The target is a PTS EIIA type-2 domain-containing protein from Lacticaseibacillus: MMLTLLKKKNVVANIELDENSELEALKVIANRAATKLDVAEQELKSGFFASGAQDAIIIGDEAVILHATSSAIAHPEAVIMSFAAPVLWGDDNSRVDIAVAIVLPVDADDEYQNMLNNARVAISDHIEELDSLKGSNAGLKTLWKEINR

The starting design is a 75-residue minibinder: YKEESIRLFNETKDMVAYLKSQGVNSPRSNRIYETVEEALEPVGEMLKNAGDDEKVHKQFIATLTTALAIAKSLQ

A model of the two together, with the target as the first chain:
């Protein structure tokens, strides 16, 4: 785990929630992303909750894309998470299995749009395989590589 | 930047309280209230300790601008 933590492929597979609701998922997403990126959880929590309320993007009724701005990072980062059981998300109760959590430095609108587009494409290209990919860190790293292209 | 982030924080908080006081109560509005209030809680704590750090206040402004716009959409 030394210098070979290279380009950290920040993934967390099979997260178990106390409640499979959007609000509980957002709390855990913020906690796990903060741990992976070594930033304060409070910084990500407010951003991910605001993103969830305004512009959470749900793809194929299976994946959600969220973002938060953090003053503690220098480059856009993605954390890919899967849930052990589907999370009911949004006004339509979409059954979300995967969260793509994008963390951005301040003033990173262009970088966000690029990473968001990569995430939409990666999820859509693998839509028939998501049940297989979501079950392991290795599967999530396949998505991670395409999102960080 | 500090003054702007404090103003946005207070304005967002006041907007949610105002809407509730006006009887805005639907499944959608209640989800938005809960989500915005969860977003506000960490910002309130961090504002106490942020000092004049411009990057930190820019982060707050980004988040709070989004939260306020969502709350206003319920009017």
């Amino acid at each position: 785990m030394m210098l070979t933590l290279l380009k950290k492929k920040n993934v967390v597979a099979n997260i178990e929630l106390d409640e499979n609701s959007e609000l509980e998922a957002l709390k855990v997403i913020a906690n796990r992303a903060a741990t992976k990126l070594d930033v304060a959880e409070q910084e990500l929590k407010s951003g991910f909750f605001a993103s969830g309320a305004q512009d959470a993007i749900i793809i194929g009724d299976e994946a959600v894309i969220l973002h938060a701005t953090s003053s503690a990072i220098a480059h856009p980062e993605a954390v890919i998470m899967s849930f052990a059981a589907p999370v009911l998300w949004g006004d339509d109760n979409s059954r979300v299995d995967i969260a793509v959590a994008i963390v951005l430095p301040v003033d990173a609108d262009d970088e966000y749009q690029n990473m968001l587009n990569n995430a939409r494409v990666a999820i859509s290209d693998h839509i028939e395989e998501l049940d297989s990919l979501k079950g392991s860190n290795a599967g999530l790293k396949t998505l991670w590589k395409e999102i960080n292209r | 930047y500090k003054e702007e982030s404090i103003r946005l924080f207070n304005e967002t908080k006041d907007m949610v309280a105002y809407l509730k006081s006006q009887g805005v109560n639907s499944p959608r509005s209640n989800r938005i209230y809960e989500t915005v209030e969860e977003a506000l809680e960490p910002v309130g704590e961090m504002l106490k300790n942020a000092g004049d750090d411009e990057k930190v206040h820019k982060q707050f402004i980004a988040t709070l601008t989004t939260a306020l716009a969502i709350a206003k959409s319920l009017q």

The site is mostly helical, centred on target residues Q42 to Q54. Binder helix 2 lays T35, A39, P42 and M46 along this stretch, and helix 3 adds T63, T66 and I70. Salt bridges flank the packing: binder R28 and R31 pair with target D91, R31 also with target E22, binder E38 and E41 with target K45, and binder K58 with target D107. Every structure and binding effect described here is computed, not measured. Each variant is compared with the baseline, the best design up to that point.

## Variant 1: T66E

T66E is predicted to be damaging. Binder T66, on helix 3, rests against target A50 and Q54, and with glutamate there the complex cannot be modelled reliably. A charge may be costly to bury beside the alanine, though there is no dependable structure to show it.

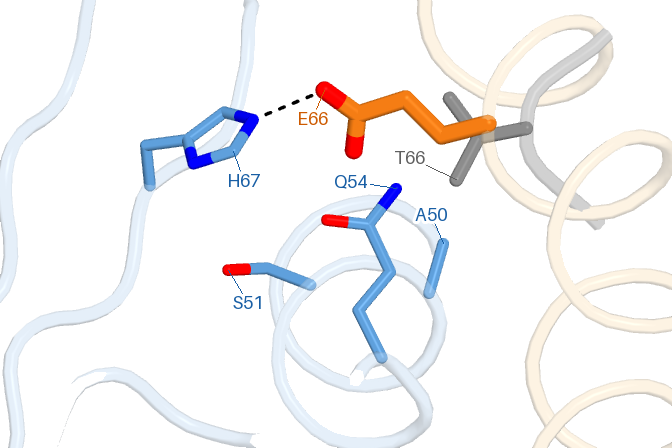
T66E, with the old side chain in gray, the new one in orange and target A50, S51, Q54 and H67 in blue. Dashes in these pictures mark polar contacts in a single prediction; a bond that most other predictions lack is treated as absent in the text.

## Variant 2: T35L

With T35L, the modelled interaction gets stronger. The threonine on helix 2 touches target F49 and A53, while leucine keeps only A53. Elsewhere, binder R31 gains a hydrogen bond to the backbone of target G52, and binder E38 loses its salt bridge to target K45. Leucine probably suits this largely nonpolar patch better than a hydroxyl-bearing side chain does. T35L joins the baseline.

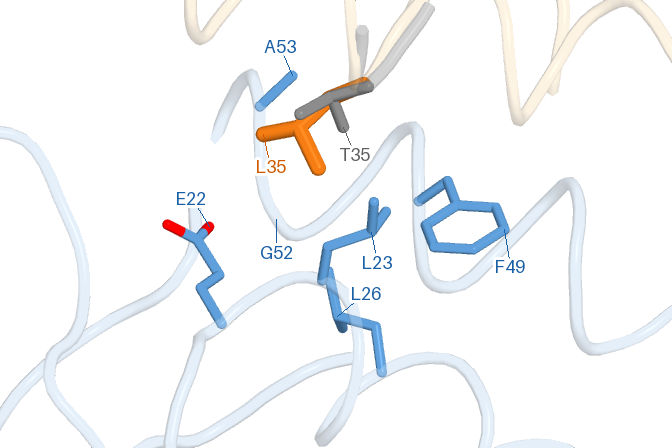
T35L among target E22, L23, L26, F49, G52 and A53.

## Variant 3: M46T

M46T ranks worse. Binder M46 reaches from helix 2 to target Q42 and E43, whereas threonine only grazes Q42. The shorter side chain seems unable to cover this end of the target helix, and methionine stays.

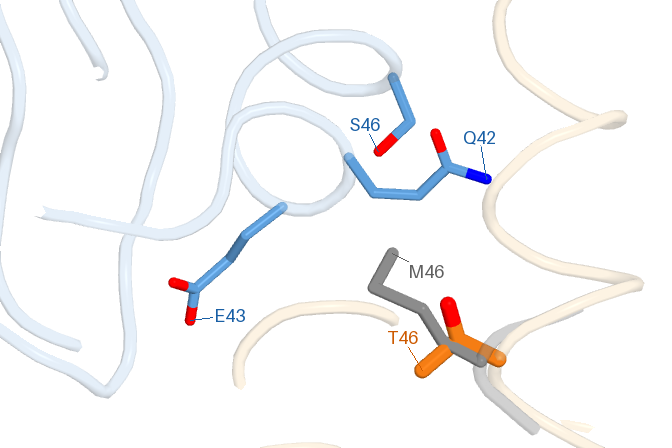
M46T beside target Q42, E43 and S46.

## Variant 4: A62S/T66N

The helix 3 pair A62S/T66N is predicted to be tolerated, with no real gain, so the baseline stands. Binder A62 skims target T69 and binder T66 meets target A50 and Q54, but neither replacement holds a lasting contact. Binder Q59 also loses packing. The threonine contacts therefore look dispensable, which suggests that glutamate's problem at 66 is its charge or length.

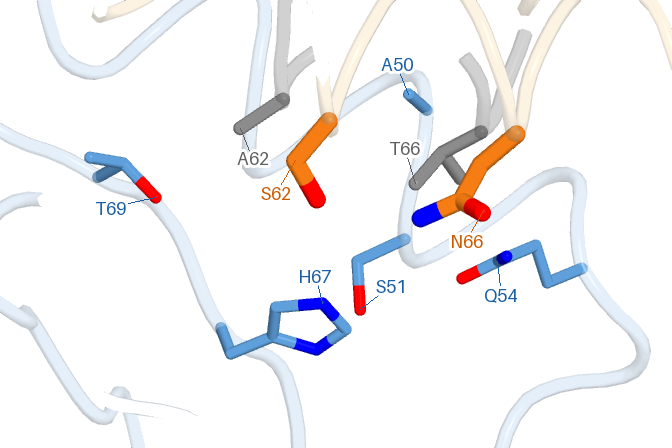
A62S/T66N with target A50, S51, Q54, H67 and T69.

## Variant 5: A39L/Q59S

The calculation favors A39L/Q59S, and both mutations are carried forward. On helix 2, leucine retains alanine's contacts with target S46 and F49 but trades A50 for K45. On helix 3, serine gives up glutamine's packing against target E43, T69 and S70. The binder shifts, picking up contacts with target E22, K27 and A53 while losing its R28 salt bridge and some P42 packing. This comparison alone cannot say which mutation is responsible.

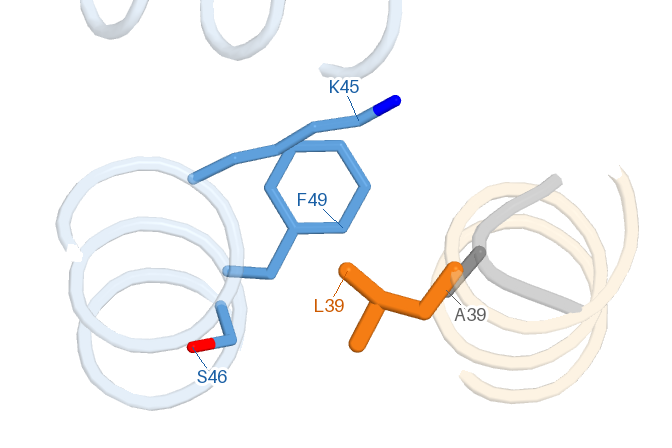
A39L near target K45, S46 and F49, with the old binder superposed on the new pose.

## Variant 6: R28Y/R31H

R28Y/R31H is expected to hurt badly and is dropped. In the baseline, binder R31 forms salt bridges with target E22 and D91, and both helix 2 arginines hydrogen-bond to the target backbone, at G52 and A53. Tyrosine merely brushes D91, histidine offers just a hydrogen bond to E22, and the pose moves. Removing long, positive side chains from an acidic patch is the likely cause, although the two effects cannot be separated.

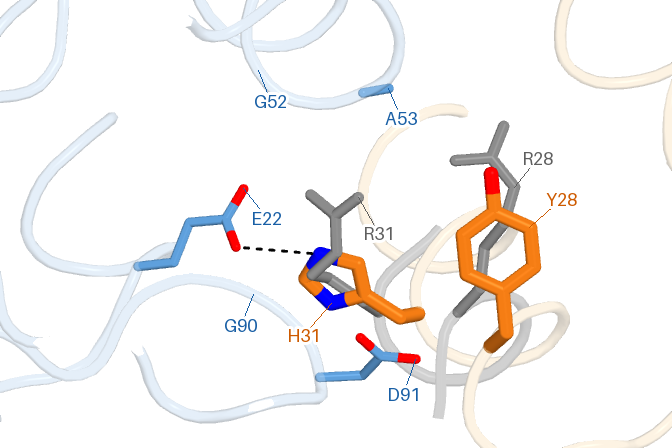
R28Y/R31H facing target E22, G52, A53, G90 and D91.

## Variant 7: R31P

R31P ranks far worse, leaving the baseline unchanged. No trustworthy pose emerges. Proline cannot reproduce arginine's salt bridges to target E22 and D91, and it lacks the amide hydrogen that helical bonding uses, so it may distort helix 2 as well.

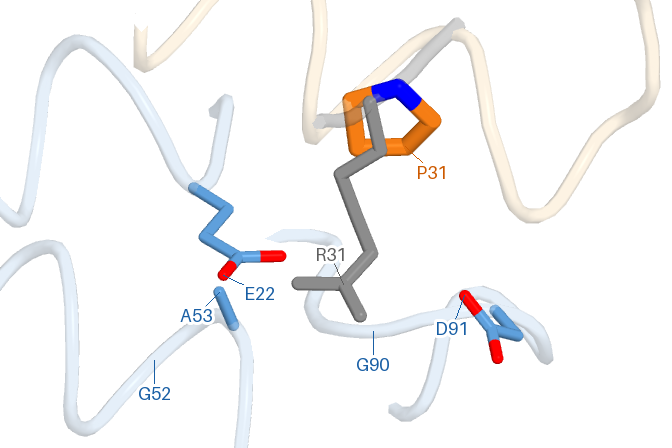
R31P superposed on the baseline pose, near target E22, G52, G90 and D91.

## Variant 8: L39E

The modelled interaction gets much weaker with L39E, so leucine remains. Binder L39 lies against target K45, S46 and F49, while the glutamate variant cannot be placed with confidence. Even with a lysine nearby, burying a carboxylate in the middle of the interface is presumably too expensive.

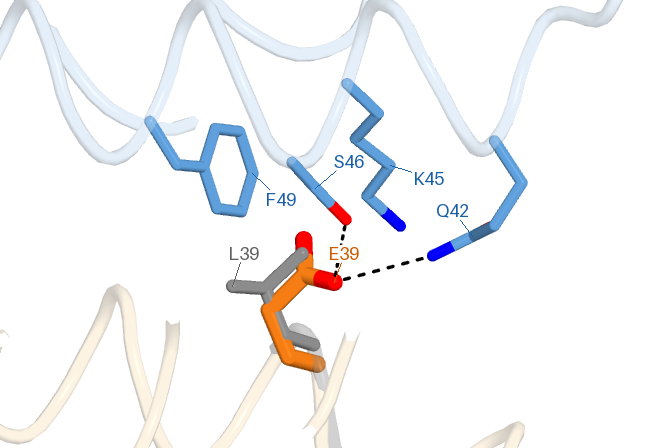
L39E beside target Q42, K45, S46 and F49.

## Variant 9: F60Y

F60Y ranks about level with the baseline and is not kept. Binder F60, on helix 3, has no consistent contact with the target, whereas tyrosine touches target Q42 and hydrogen-bonds to it. A bond at the rim may do little more than replace one to water.

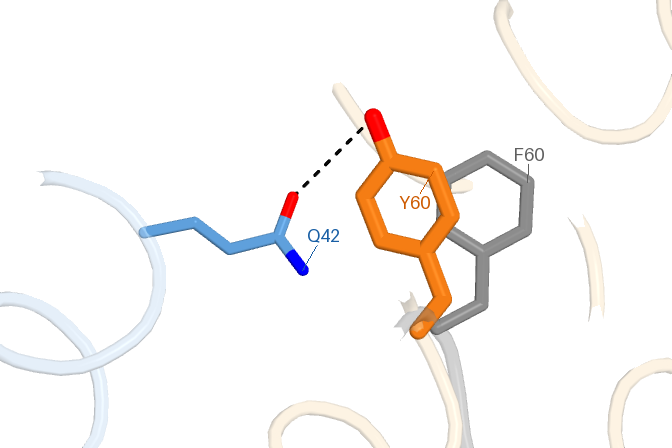
F60Y next to target Q42.

## Variant 10: L39A

L39A is predicted to be strongly advantageous and enters the baseline. Alanine keeps target S46 and F49 and exchanges K45 for A50. The binder shifts again, losing a few contacts but restoring the salt bridge from its R28 to target D91 and bringing its L35 onto target L23. A small residue here apparently lets helix 2 seat better.

The baseline is now T35L/Q59S, which differs from variant 2 only at 59. The gain in variant 5 can thus be traced to serine, with leucine working against it.

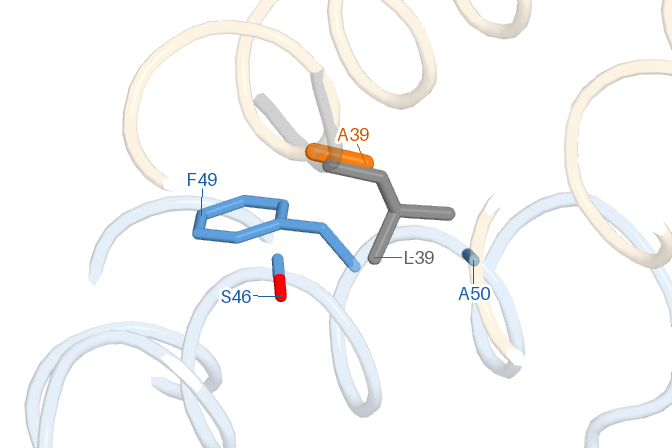
L39A near target S46, F49 and A50, with the old binder superposed on the new pose.

## Variant 11: A67W

A67W is disfavored by the calculation and set aside. Binder A67, on helix 3, hardly reaches target A50. Tryptophan covers target F49, A50 and A53 and hydrogen-bonds to the backbone of S46, but binder A39 and P42 lose part of their packing. The ring plausibly acts as a wedge, making its contacts at the expense of the central fit.

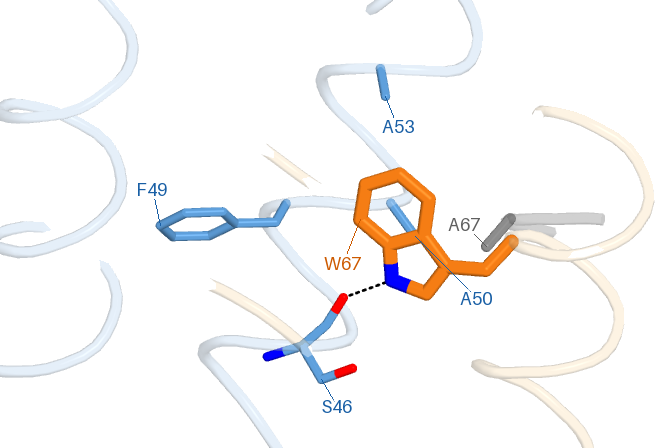
A67W against target S46, F49, A50 and A53.

## Variant 12: L35I/F60N

L35I/F60N ranks much worse, and neither mutation is retained. Binder L35 now touches target E22, L23, F49 and A53, while isoleucine reaches only F49 and A53. Asparagine loses phenylalanine's faint contact with target E43, and binder T63 leaves target G47. Branching near the backbone may fit poorly at 35, or asparagine may destabilize helix 3; either could contribute.

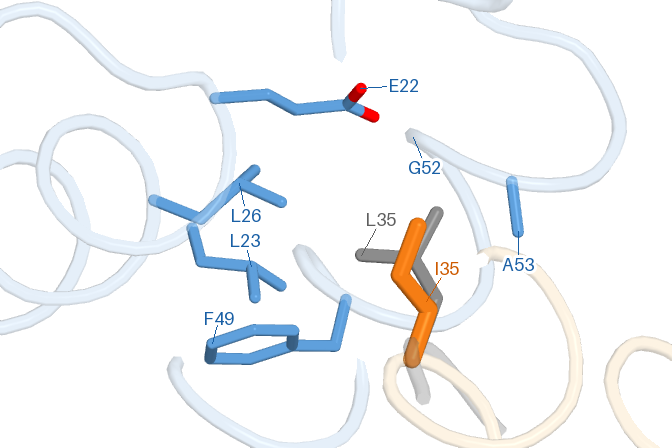
L35I among target E22, L23, L26, F49, G52 and A53.

## Variant 13: E45D

E45D leaves the modelled interaction essentially unchanged, and the baseline holds. Binder E45, on helix 2, only just reaches target Q42, and aspartate makes no stable contact. Binder E38 and E41 gain salt bridges to target K45 while binder P42 and M46 lose packing, changes that may offset each other.

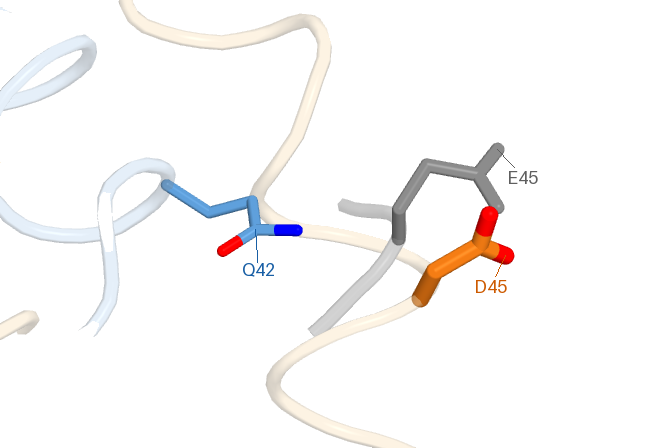
E45D near target Q42.

## Variant 14: A39V/S59N

A39V/S59N is predicted to be severely damaging and is discarded. Valine touches the same target residues as alanine. Binder S59 now hydrogen-bonds to target E43; asparagine bonds instead to target T69 and the S70 backbone, while binder K55, K58 and T63 lose packing. The mutated residues' contacts do not explain so large a drop, but extra bulk at either position could hold the helices away.

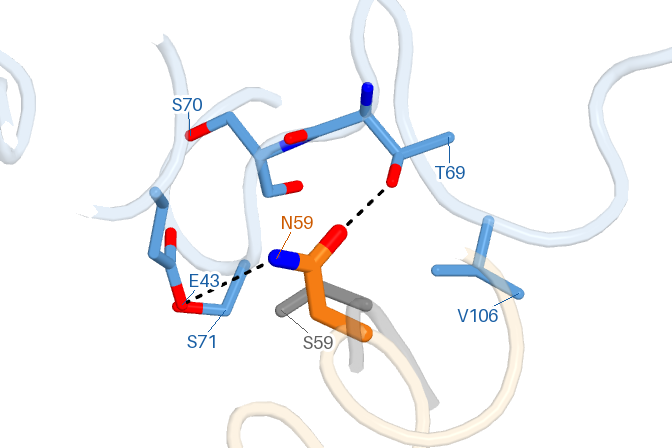
S59N with target E43, T69, S70, S71 and V106.

## Variant 15: E38L/A39V

The calculation strongly disfavors E38L/A39V, so the baseline stays. Leucine adds target L23 to glutamate's contact with target F49, and valine keeps alanine's partners while its backbone hydrogen-bonds to target S46. Their helix 2 neighbours L35 and P42, however, lose packing. Valine is common to this variant and the previous one, which points to crowding at 39, though it is not tested alone.

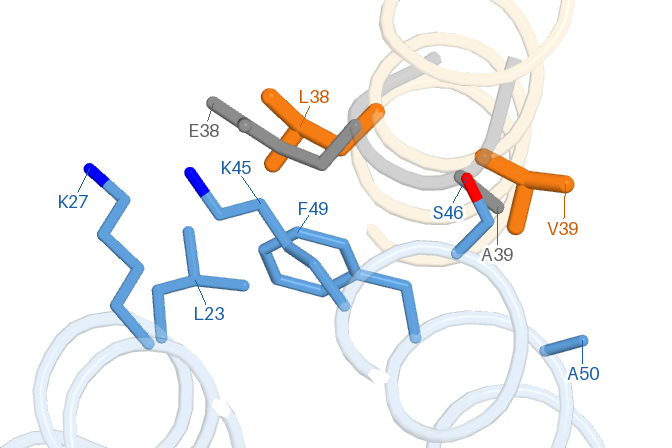
E38L/A39V with target L23, K27, K45, S46, F49 and A50.

## Variant 16: E38R/V43R

E38R/V43R is expected to hurt a great deal and is not adopted. On helix 2, binder E38 leans on target F49 and binder V43 lightly touches target S46; with both arginines, the binding mode is uncertain. Arginine at 38 may be repelled by target K27 and K45, and at 43 it may simply lack room.

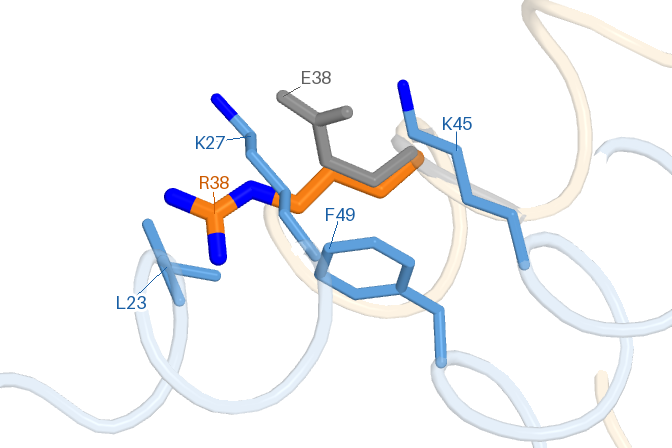
E38R superposed on the baseline pose, near target L23, K27, K45 and F49.

## Variant 17: L35Y

With L35Y, the modelled interaction gets weaker. Tyrosine keeps leucine's partners, adds target L26 and G52, and hydrogen-bonds to target E22. Binder R31, one helical turn away, loses its hold on target G90 and the G52 backbone. The larger ring seems to displace the arginine, and leucine stays.

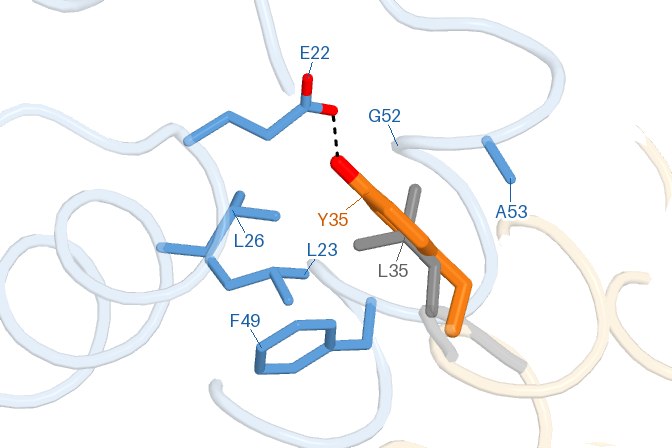
L35Y among target E22, L23, L26, F49, G52 and A53.

## The resulting design and what the target wants

The best design overall is T35L/Q59S, which ranks far better than the start: YKEESIRLFNETKDMVAYLKSQGVNSPRSNRIYELVEEALEPVGEMLKNAGDDEKVHKSFIATLTTALAIAKSLQ

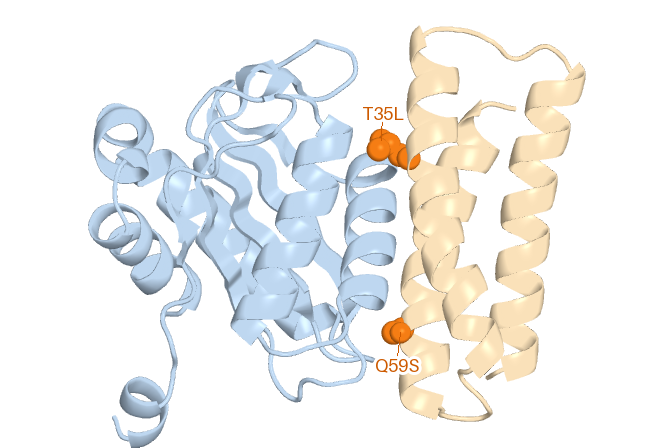
The final complex, with the target in pale blue, the binder in pale orange and the T35L and Q59S side chains as orange spheres.

The predictions favor a binder that fits closely along the target's Q42 to Q54 helix. At binder position 39 they prefer alanine, tucked against target S46, F49 and A50. At 35 they prefer a medium-sized hydrophobic residue, leucine ranking above both threonine and tyrosine on the patch around target L23, F49 and A53. Arginines at binder 28 and 31 complement the acidic patch of target E22 and D91. Toward the other end, methionine at binder 46 spans target Q42 and E43, and a small polar serine at 59 outranks glutamine. Binder P42, T63, T66 and I70 add packing, and binder K58 pairs with target D107, though of these only T66 is varied.

The calculation tolerates the binder mutations E45D, F60Y and A62S/T66N. It disfavors glutamate at 39 or 66, bulk at 39 or 67, proline at 31, and paired arginines at 38 and 43. Above all, the predictions favor side chains that preserve the fit of their neighbours over larger ones that merely touch more of the target.